User: What surface does this minibinder cover on its target, a lactococcin 972 family bacteriocin from an unclassified Frigoribacterium?

Target: MKILSRFTTGAVALALLATGTTAANAETLSATEGTTVEHGSVAVQPETEATTTSRDGRSLVVESSWTYGTKPRLYSNYFHRSRWHGSSVKTNAGRITQSANTRPGQWSYAYGIATPGRVDFAYYRITS

Starting binder: SLADFMESIIGMLKQMGLTDERIAAFKKEVAEANGGKPTELDILKIMKKIMRKAAEEAEKAAQ

Modelled complex:
Amino acid sequence: MKILSRFTTGAVALALLATGTTAANAETLSATEGTTVEHGSVAVQPETEATTTSRDGRSLVVESSWTYGTKPRLYSNYFHRSRWHGSSVKTNAGRITQSANTRPGQWSYAYGIATPGRVDFAYYRITS
Amino acid sequence: SLADFMESIIGMLKQMGLTDERIAAFKKEVAEANGGKPTELDILKIMKKIMRKAAEEAEKAAQ
Repeated sequence: MKILSRFTTGAVALALLATGTTAANAETLSATEGTTVEHGSVAVQPETEATTTSRDGRSLVVESSWTYGTKPRLYSNYFHRSRWHGSSVKTNAGRITQSANTRPGQWSYAYGIATPGRVDFAYYRITS
Repeated sequence: SLADFMESIIGMLKQMGLTDERIAAFKKEVAEANGGKPTELDILKIMKKIMRKAAEEAEKAAQ
């Protein structure tokens, strides 16, 4: 019997908000150019979006920004001003799409096909 | 530079599949933001707004 009301917790803290590191998750989920030294992940609920931005406390300059969602496509877009970085998405079925290793000051982007009614996944990584 | 920040976002929006019309709207809103003196934070807010509008269009087209 398949029950749609089963609760699946893709509970991964927004590491960007804590500026902390969850290296084990990124290294097991993606193979990319450069070595991952930090990463974050999130379970993307159907038809949702979110953005998390960090800046210098005395500056209006963006230090990093992570935006993800399911429309118009499944996406994970990540910017870091001073560090090499990347992003990726993983569909509910496990298909992974990864950005190239991206230089400081540029946006990484990764896109997939959002899974209707199901949880998908978004990631960012710091590689320098 | 602010121009480099904009160019990188425009590239990302194109790769995501936003139309030229939506990208032009993004540029126009940025140029008008904060009395013509947009900050990077203003640009991010406008980017989020434009992506949300694109998502709404995709939703309507699916109906």

Advisor: It covers a set of strands and their adjoining loops. Binder helix 1 lies on an aromatic patch formed by the target's Tyr75, Phe79, Trp107, Tyr109 and Tyr111, while helix 3 runs from the target's Val62 and Arg81 toward its Glu49 and Lys71. The structures are models, so every effect on binding is a prediction rather than a measurement. Each variant is built on and compared with the baseline, the best design so far.

User: What does Ser8Ala/Met12Asn/Gln15Arg do to the binder?

Advisor: The predicted effect is strongly negative. In the starting binder, Ser8 hydrogen-bonds to the target's Gln106 and Trp107, Met12 lies against its Asn77, Trp107 and Tyr109, and Gln15 touches its Tyr109. The variant cannot be placed reliably. A short, polar asparagine may suit those rings poorly, but the edits are not separated.

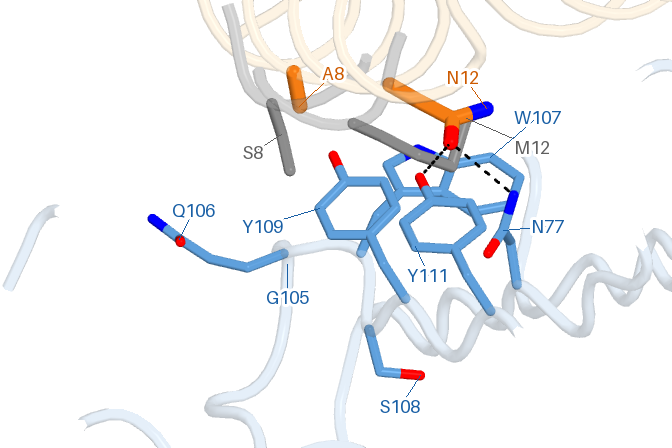
Met12Asn and Ser8Ala near target Gln106, Trp107 and Tyr109, with old side chains gray, new ones orange and target residues blue. Dashes in these pictures mark polar contacts in a single prediction; the discussion ignores those that don't recur across predictions.

User: What about Phe5Val/Ile9Val/Leu44Gln?

Advisor: It is heavily disfavored by the calculation. Binder Phe5 rests on target Phe79, Ile9 on target Trp107, and Leu44 on target Thr53, Val62 and Trp107. Shrinking two of these and making the third polar probably removes too much nonpolar surface, and no dependable binding arrangement emerges.

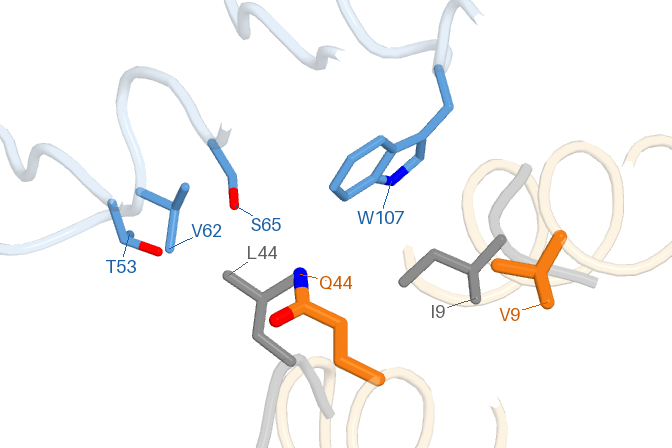
Leu44Gln and Ile9Val beside target Thr53, Val62, Ser65 and Trp107.

User: And Ile9Val alone?

Advisor: This edit is expected to enhance affinity, and it enters the baseline. Valine, one carbon smaller, only grazes target Trp107, and binder Ser8 loses its hydrogen bonds to target Gln106 and Trp107. These losses do not explain the gain.

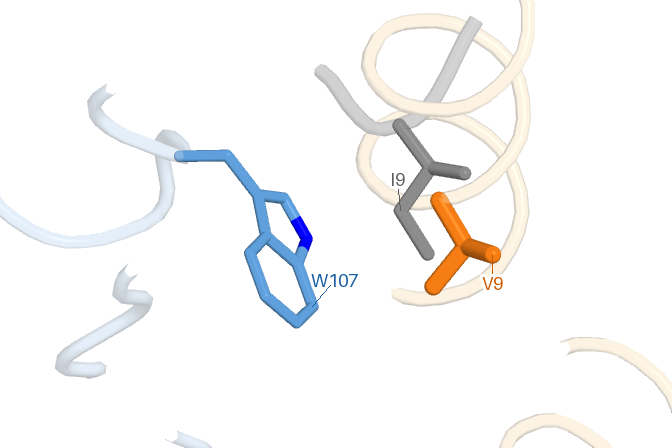
Ile9Val next to target Trp107.

User: How does Val9Met/Leu41Lys fare?

Advisor: It is inferior by the score. Met9 restores contact with target Trp107 and binder Ser8 regains its hydrogen bonds, but the binder shifts. Leu41 lay against target Arg55, whereas Lys41 merely brushes target Val62. A positive charge near that arginine may be unwelcome, though undoing Val9 could also matter.

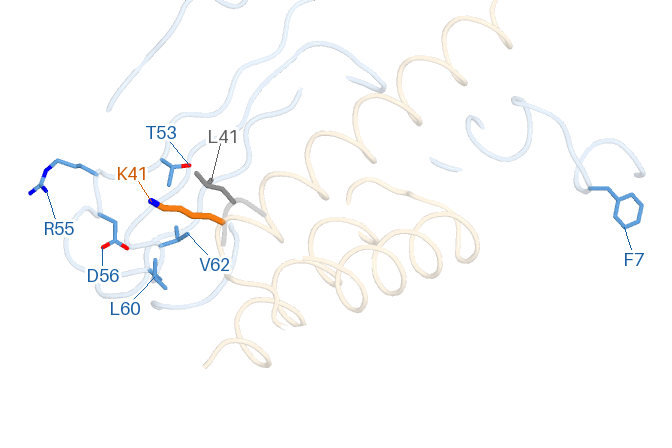
Leu41Lys among target Thr53, Arg55, Leu60 and Val62.

User: What happens with Lys48Leu/Arg52Lys?

Advisor: The pair is predicted to destabilize the complex greatly. On helix 3, Leu48 keeps the lysine's contact with target Thr51 and adds target Phe7. Arg52 formed a salt bridge with target Glu49, which the shorter Lys52 hardly reaches here. Losing that charge pair may contribute, as may a nonpolar residue at 48.

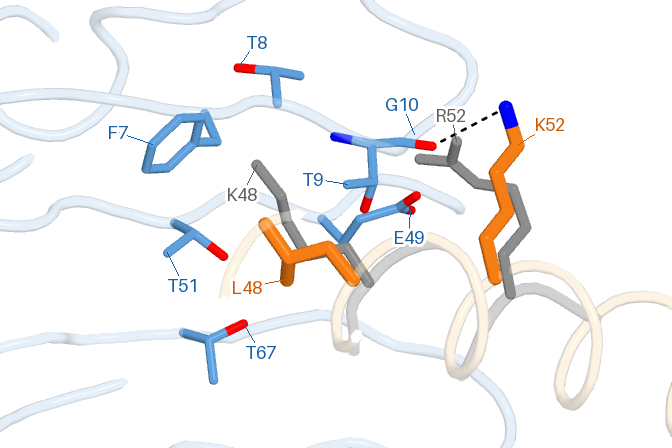
Lys48Leu and Arg52Lys near target Phe7, Glu49 and Thr51.

User: How about Met12Trp?

Advisor: It is expected to reduce affinity sharply. Trp12 keeps the methionine's contacts with target Asn77, Trp107 and Tyr109 and also reaches target Thr67, so lost contacts are not the explanation. Perhaps a flexible methionine fits between the target's rings more comfortably than a bulky, rigid indole.

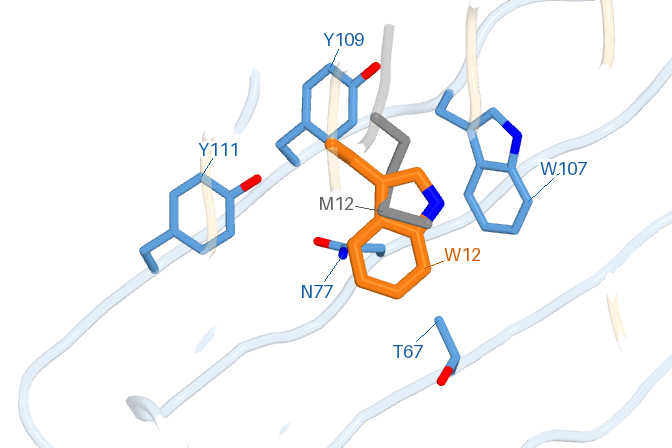
Met12Trp among target Thr67, Asn77, Trp107 and Tyr109.

User: And Phe5Trp?

Advisor: The predicted effect is neutral, so Phe5 stays. Both rings cover target Val62 and Phe79, and tryptophan extends to target Trp107, which also gains a hydrogen bond with the backbone of binder Ser8. Meanwhile, binder Leu44 loses target Val62, so gains and losses may cancel.

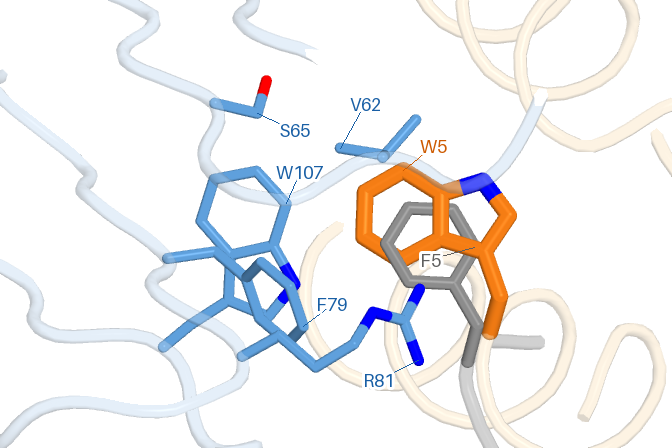
Phe5Trp beside target Val62, Phe79 and Trp107.

User: What comes of Phe5Ile/Met12Asp/Arg52Lys?

Advisor: This variant is far inferior by the score, and its position on the target is uncertain. It replaces the ring on target Phe79, the methionine on target Trp107 and Tyr109, and the arginine paired with target Glu49. Burying a charged aspartate among aromatic rings is a plausible cost, though not an isolated one.

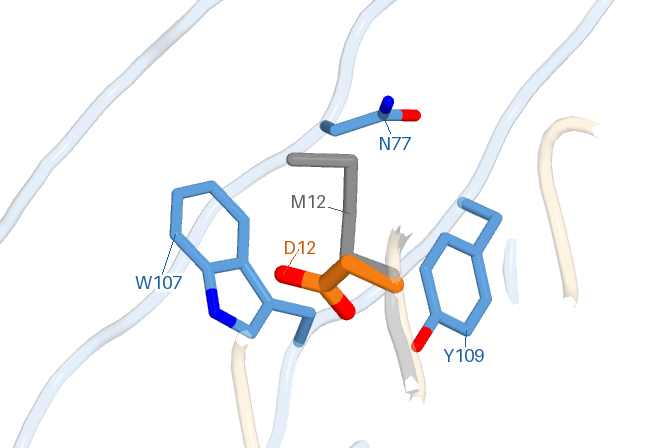
Met12Asp near target Asn77, Trp107 and Tyr109, with the variant laid onto the earlier design's pose.

User: What does Gln15Met/Glu40Tyr do?

Advisor: The calculation strongly disfavors it. Met15 lies against target Tyr109 and Tyr111, without the backbone hydrogen bond Gln15 made to the latter. Glu40 touched target Val61, hydrogen-bonded to the backbone of target Val62 and formed a salt bridge with target Arg81. Tyr40 touches both valines but makes neither polar interaction, which may be the greater loss.

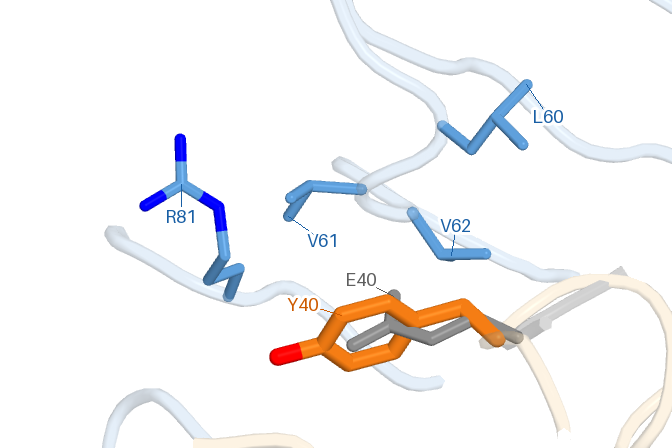
Glu40Tyr near target Leu60, Val61, Val62 and Arg81.

User: And Met16Leu/Glu40Val?

Advisor: A large reduction in affinity is expected, and the model finds no trustworthy placement. Binder Met16 spans target Tyr75 and Tyr111, where branched leucine may fit differently. Valine at 40 cannot reproduce the glutamate's bonds to target Val62 and Arg81. Either edit could be responsible.

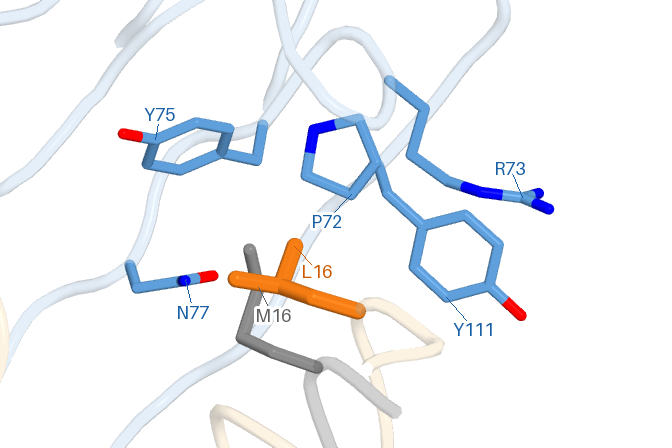
Met16Leu among target Pro72, Tyr75 and Tyr111.

User: How does Gln15His/Lys48Gln compare?

Advisor: It is predicted to stabilize the complex, and both edits join Val9 in the baseline. Gln15 touched target Tyr109 and bonded to target Tyr111 through its backbone; His15 lies against both rings and offers Tyr111 a side-chain hydrogen bond. Position 48 moves from target Thr51 to target Phe7 and Thr8, bonding to the Phe7 backbone, and binder Lys45 also meets Phe7. Both new residues combine close contact with hydrogen bonding, so either could supply the gain.

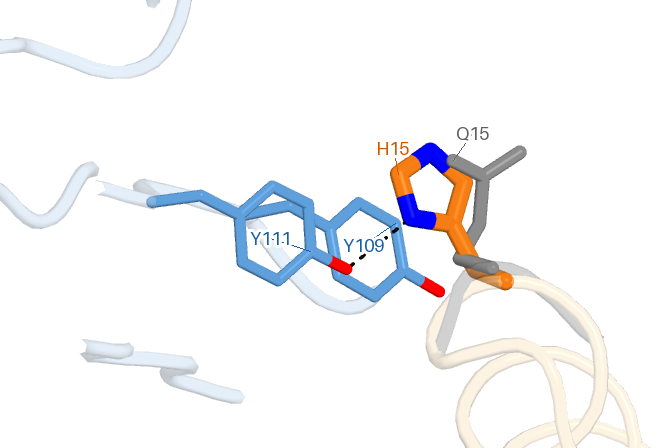
Gln15His beside target Tyr109 and Tyr111.

User: What about Ser8Ala/Arg22Gln/Arg52Lys?

Advisor: The predicted effect is positive, and all three edits are carried forward. Ser8 hydrogen-bonded to target Trp107, and Ala8 does so through its backbone. Position 22, on helix 2, has no lasting target contact either way. Arg52 rested on target Thr9 in the baseline, whereas Lys52 forms a salt bridge with target Glu49. That bridge or alanine's preference for helices may help. Ala8 and Lys52 both appeared in disfavored variants, so a combined result is no verdict on each edit.

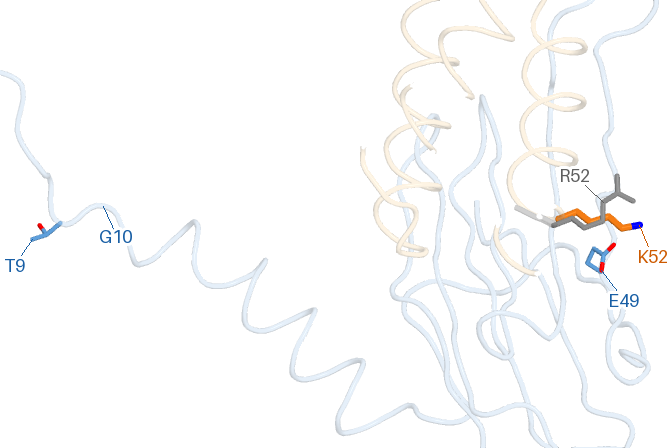
Arg52Lys near target Thr9, Gly10 and Glu49.

User: What follows from Glu40Leu/Leu44Phe/Glu59Ala?

Advisor: Marked destabilization of the complex is predicted. Leu40 gives up the bonds to target Val62 and Arg81, and Ala59 loses a salt bridge with target Lys71, although it also removes a like charge near target Glu47. Phe44 meets the same target residues as leucine did: Thr53, Val62 and Ser65. Binder Lys52 loses its bridge too, so weaker charge pairing along helix 3 is a likely cause.

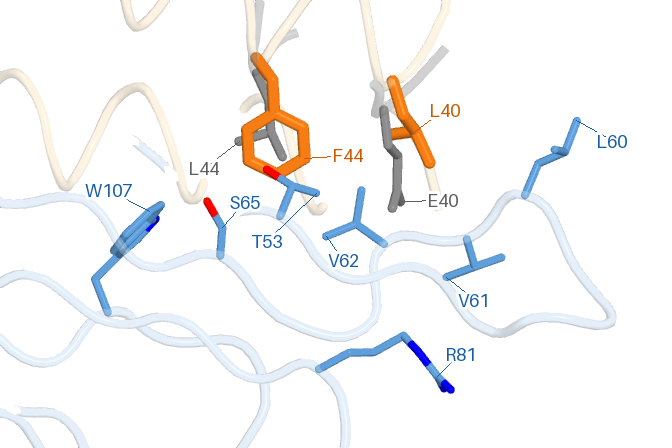
Leu44Phe and Glu40Leu among target Thr53, Val61, Val62, Ser65 and Arg81.

User: And Leu41Ile/Met51Val/Ala55Glu?

Advisor: By the score, it is much inferior. Ile41 keeps the contact with target Arg55, but Val51 scarcely reaches target Tyr75, on which methionine rested. Glu55 still touches target Lys71 and adds a hydrogen bond to Tyr75, yet brings its charge close to target Glu49. Binder Met16 also loses target Tyr111. Repulsion and poorer coverage of the tyrosines may outweigh the new bond.

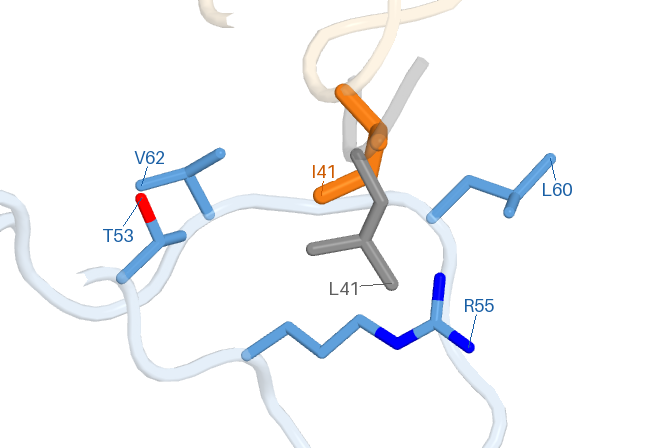
Leu41Ile beside target Thr53, Arg55, Leu60 and Val62.

User: What does Ala8Gly do?

Advisor: Its predicted effect is negative. The backbone hydrogen bond to target Trp107 disappears, and binder Met47 leaves that ring as binder Val9 meets it. The bridge from binder Lys52 to target Glu49 is also lost. Glycine's flexibility may loosen helix 1.

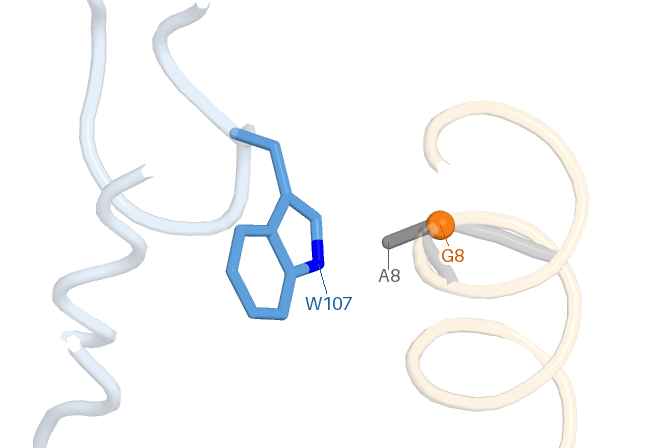
Ala8Gly next to target Trp107, with the old binder laid onto the new pose.

User: How about Phe5Val/Glu40Val/Met51Ile?

Advisor: It is strongly disfavored by the calculation, with no convincing placement. The original residues engage target Val62, Phe79, Arg81 and Tyr75. All three replacements have less reach and branch close to the backbone, which tends to suit helices less well, but their separate costs are unknown.

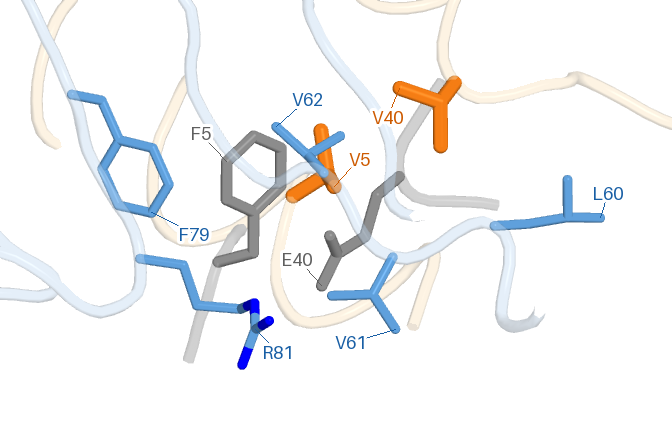
Glu40Val and Phe5Val near target Val61, Val62, Phe79 and Arg81.

User: And Phe5Leu/Met12Tyr/Leu44Lys?

Advisor: Affinity is expected to fall steeply, and the complex cannot be modeled with confidence. The edits remove the ring on target Phe79, put a rigid ring beside target Trp107 and Tyr109, and bring a charge to where leucine covered target Thr53, Val62 and Ser65. Any of these could disturb the nonpolar center of the interface.

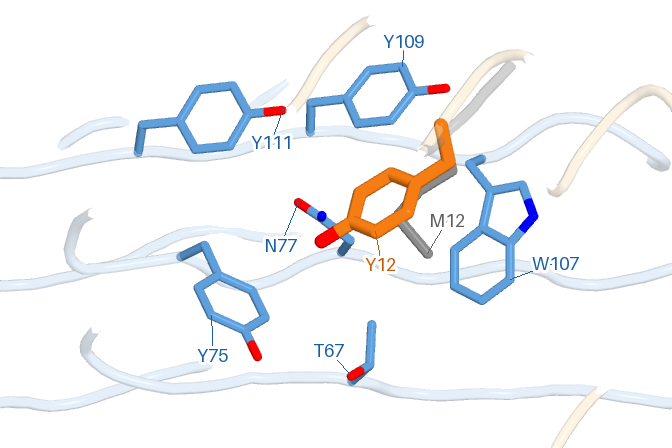
Met12Tyr near target Asn77, Trp107 and Tyr109, with the variant laid onto the earlier design's pose.

User: What happens with Glu40Leu/Lys52Ile?

Advisor: The predicted effect is large and negative. Salt bridges to target Arg81 and Glu49 give way to simple contacts, Leu40 with target Arg55 and Val62, and Ile52 with Glu49. The binder shifts, and its Leu41 and Leu44 lose contacts, suggesting that the charge pairs help position helix 3.

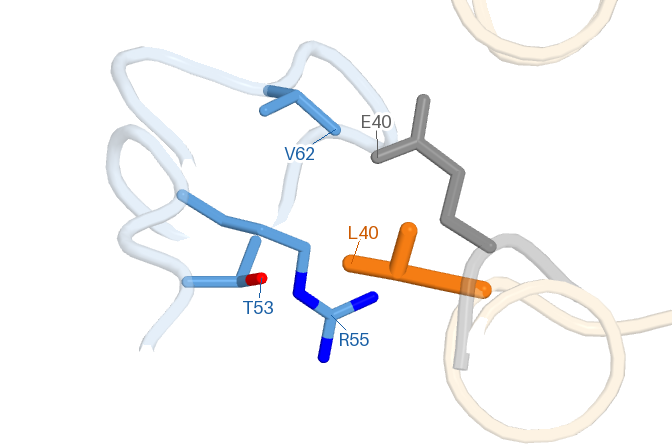
Glu40Leu near target Thr53, Arg55 and Val62, with the old binder laid onto the new pose.

User: What does His15Trp do?

Advisor: It is predicted to destabilize the complex substantially. Trp15 still touches target Tyr109 and Tyr111 but lacks histidine's hydrogen bond to Tyr111. Farther away, binder Lys52 and Ala55 lose their interactions with target Glu49 and Lys71. The site seems to suit a compact, polar ring better than a large one.

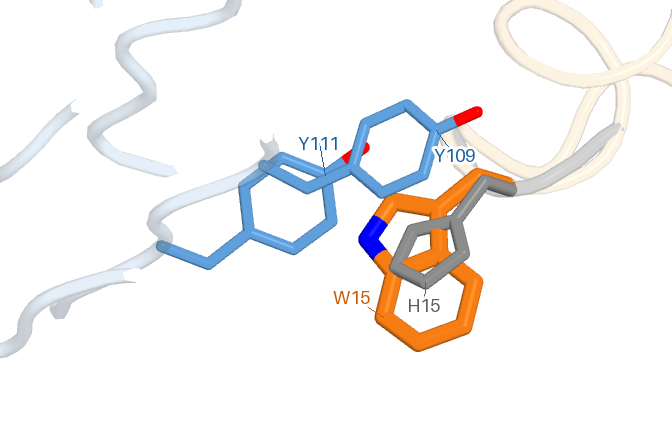
His15Trp beside target Tyr109 and Tyr111, with the old binder laid onto the new pose.

User: Which design is best overall?

Advisor: The baseline carrying Ser8Ala/Ile9Val/Gln15His/Arg22Gln/Lys48Gln/Arg52Lys is far superior to the start by the score, and its interface is predicted with confidence.

Final binder: SLADFMEAVIGMLKHMGLTDEQIAAFKKEVAEANGGKPTELDILKIMQKIMKKAAEEAEKAAQ

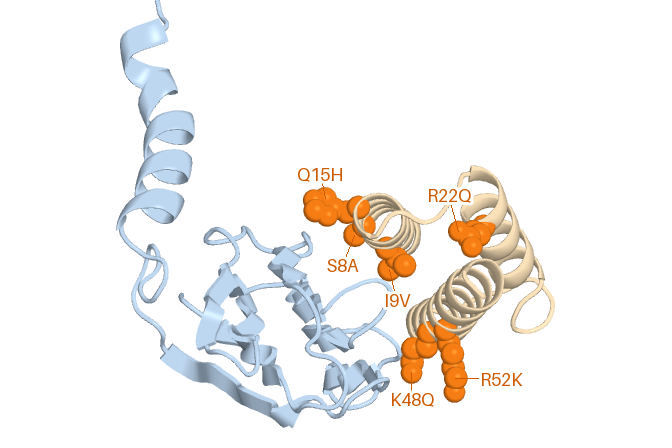
The whole final complex, with the target pale blue, the binder pale orange and side chains that differ from the start as orange spheres.

User: So what does this target want from a binder?

Advisor: On binder helix 1, the predictions favor side chains sized to the aromatic patch: phenylalanine or tryptophan at 5 over target Val62 and Phe79, methionine at 12 against target Trp107 and Tyr109, and histidine at 15 bonding to target Tyr111. Single edits favor alanine over glycine at 8 and valine over isoleucine at 9.

On helix 3, the favored design pairs Glu40, Lys52 and Glu59 with target Arg81, Glu49 and Lys71, and sets a neutral, polar Gln48 against target Thr51. Its nonpolar Leu41 and Leu44 cover target Arg55, Thr53 and Val62, while Met51 joins Met16 of helix 1 on target Tyr75. These preferences are less certain because they come from combined edits, although every variant replacing Glu40 is strongly disfavored.

The predictions argue against tryptophan at 12 or 15 and, more tentatively, against polar or charged residues at 12 and 44, smaller side chains at 5, and nonpolar replacements for the salt bridges. They favor fit and matching chemistry over simply adding contacts.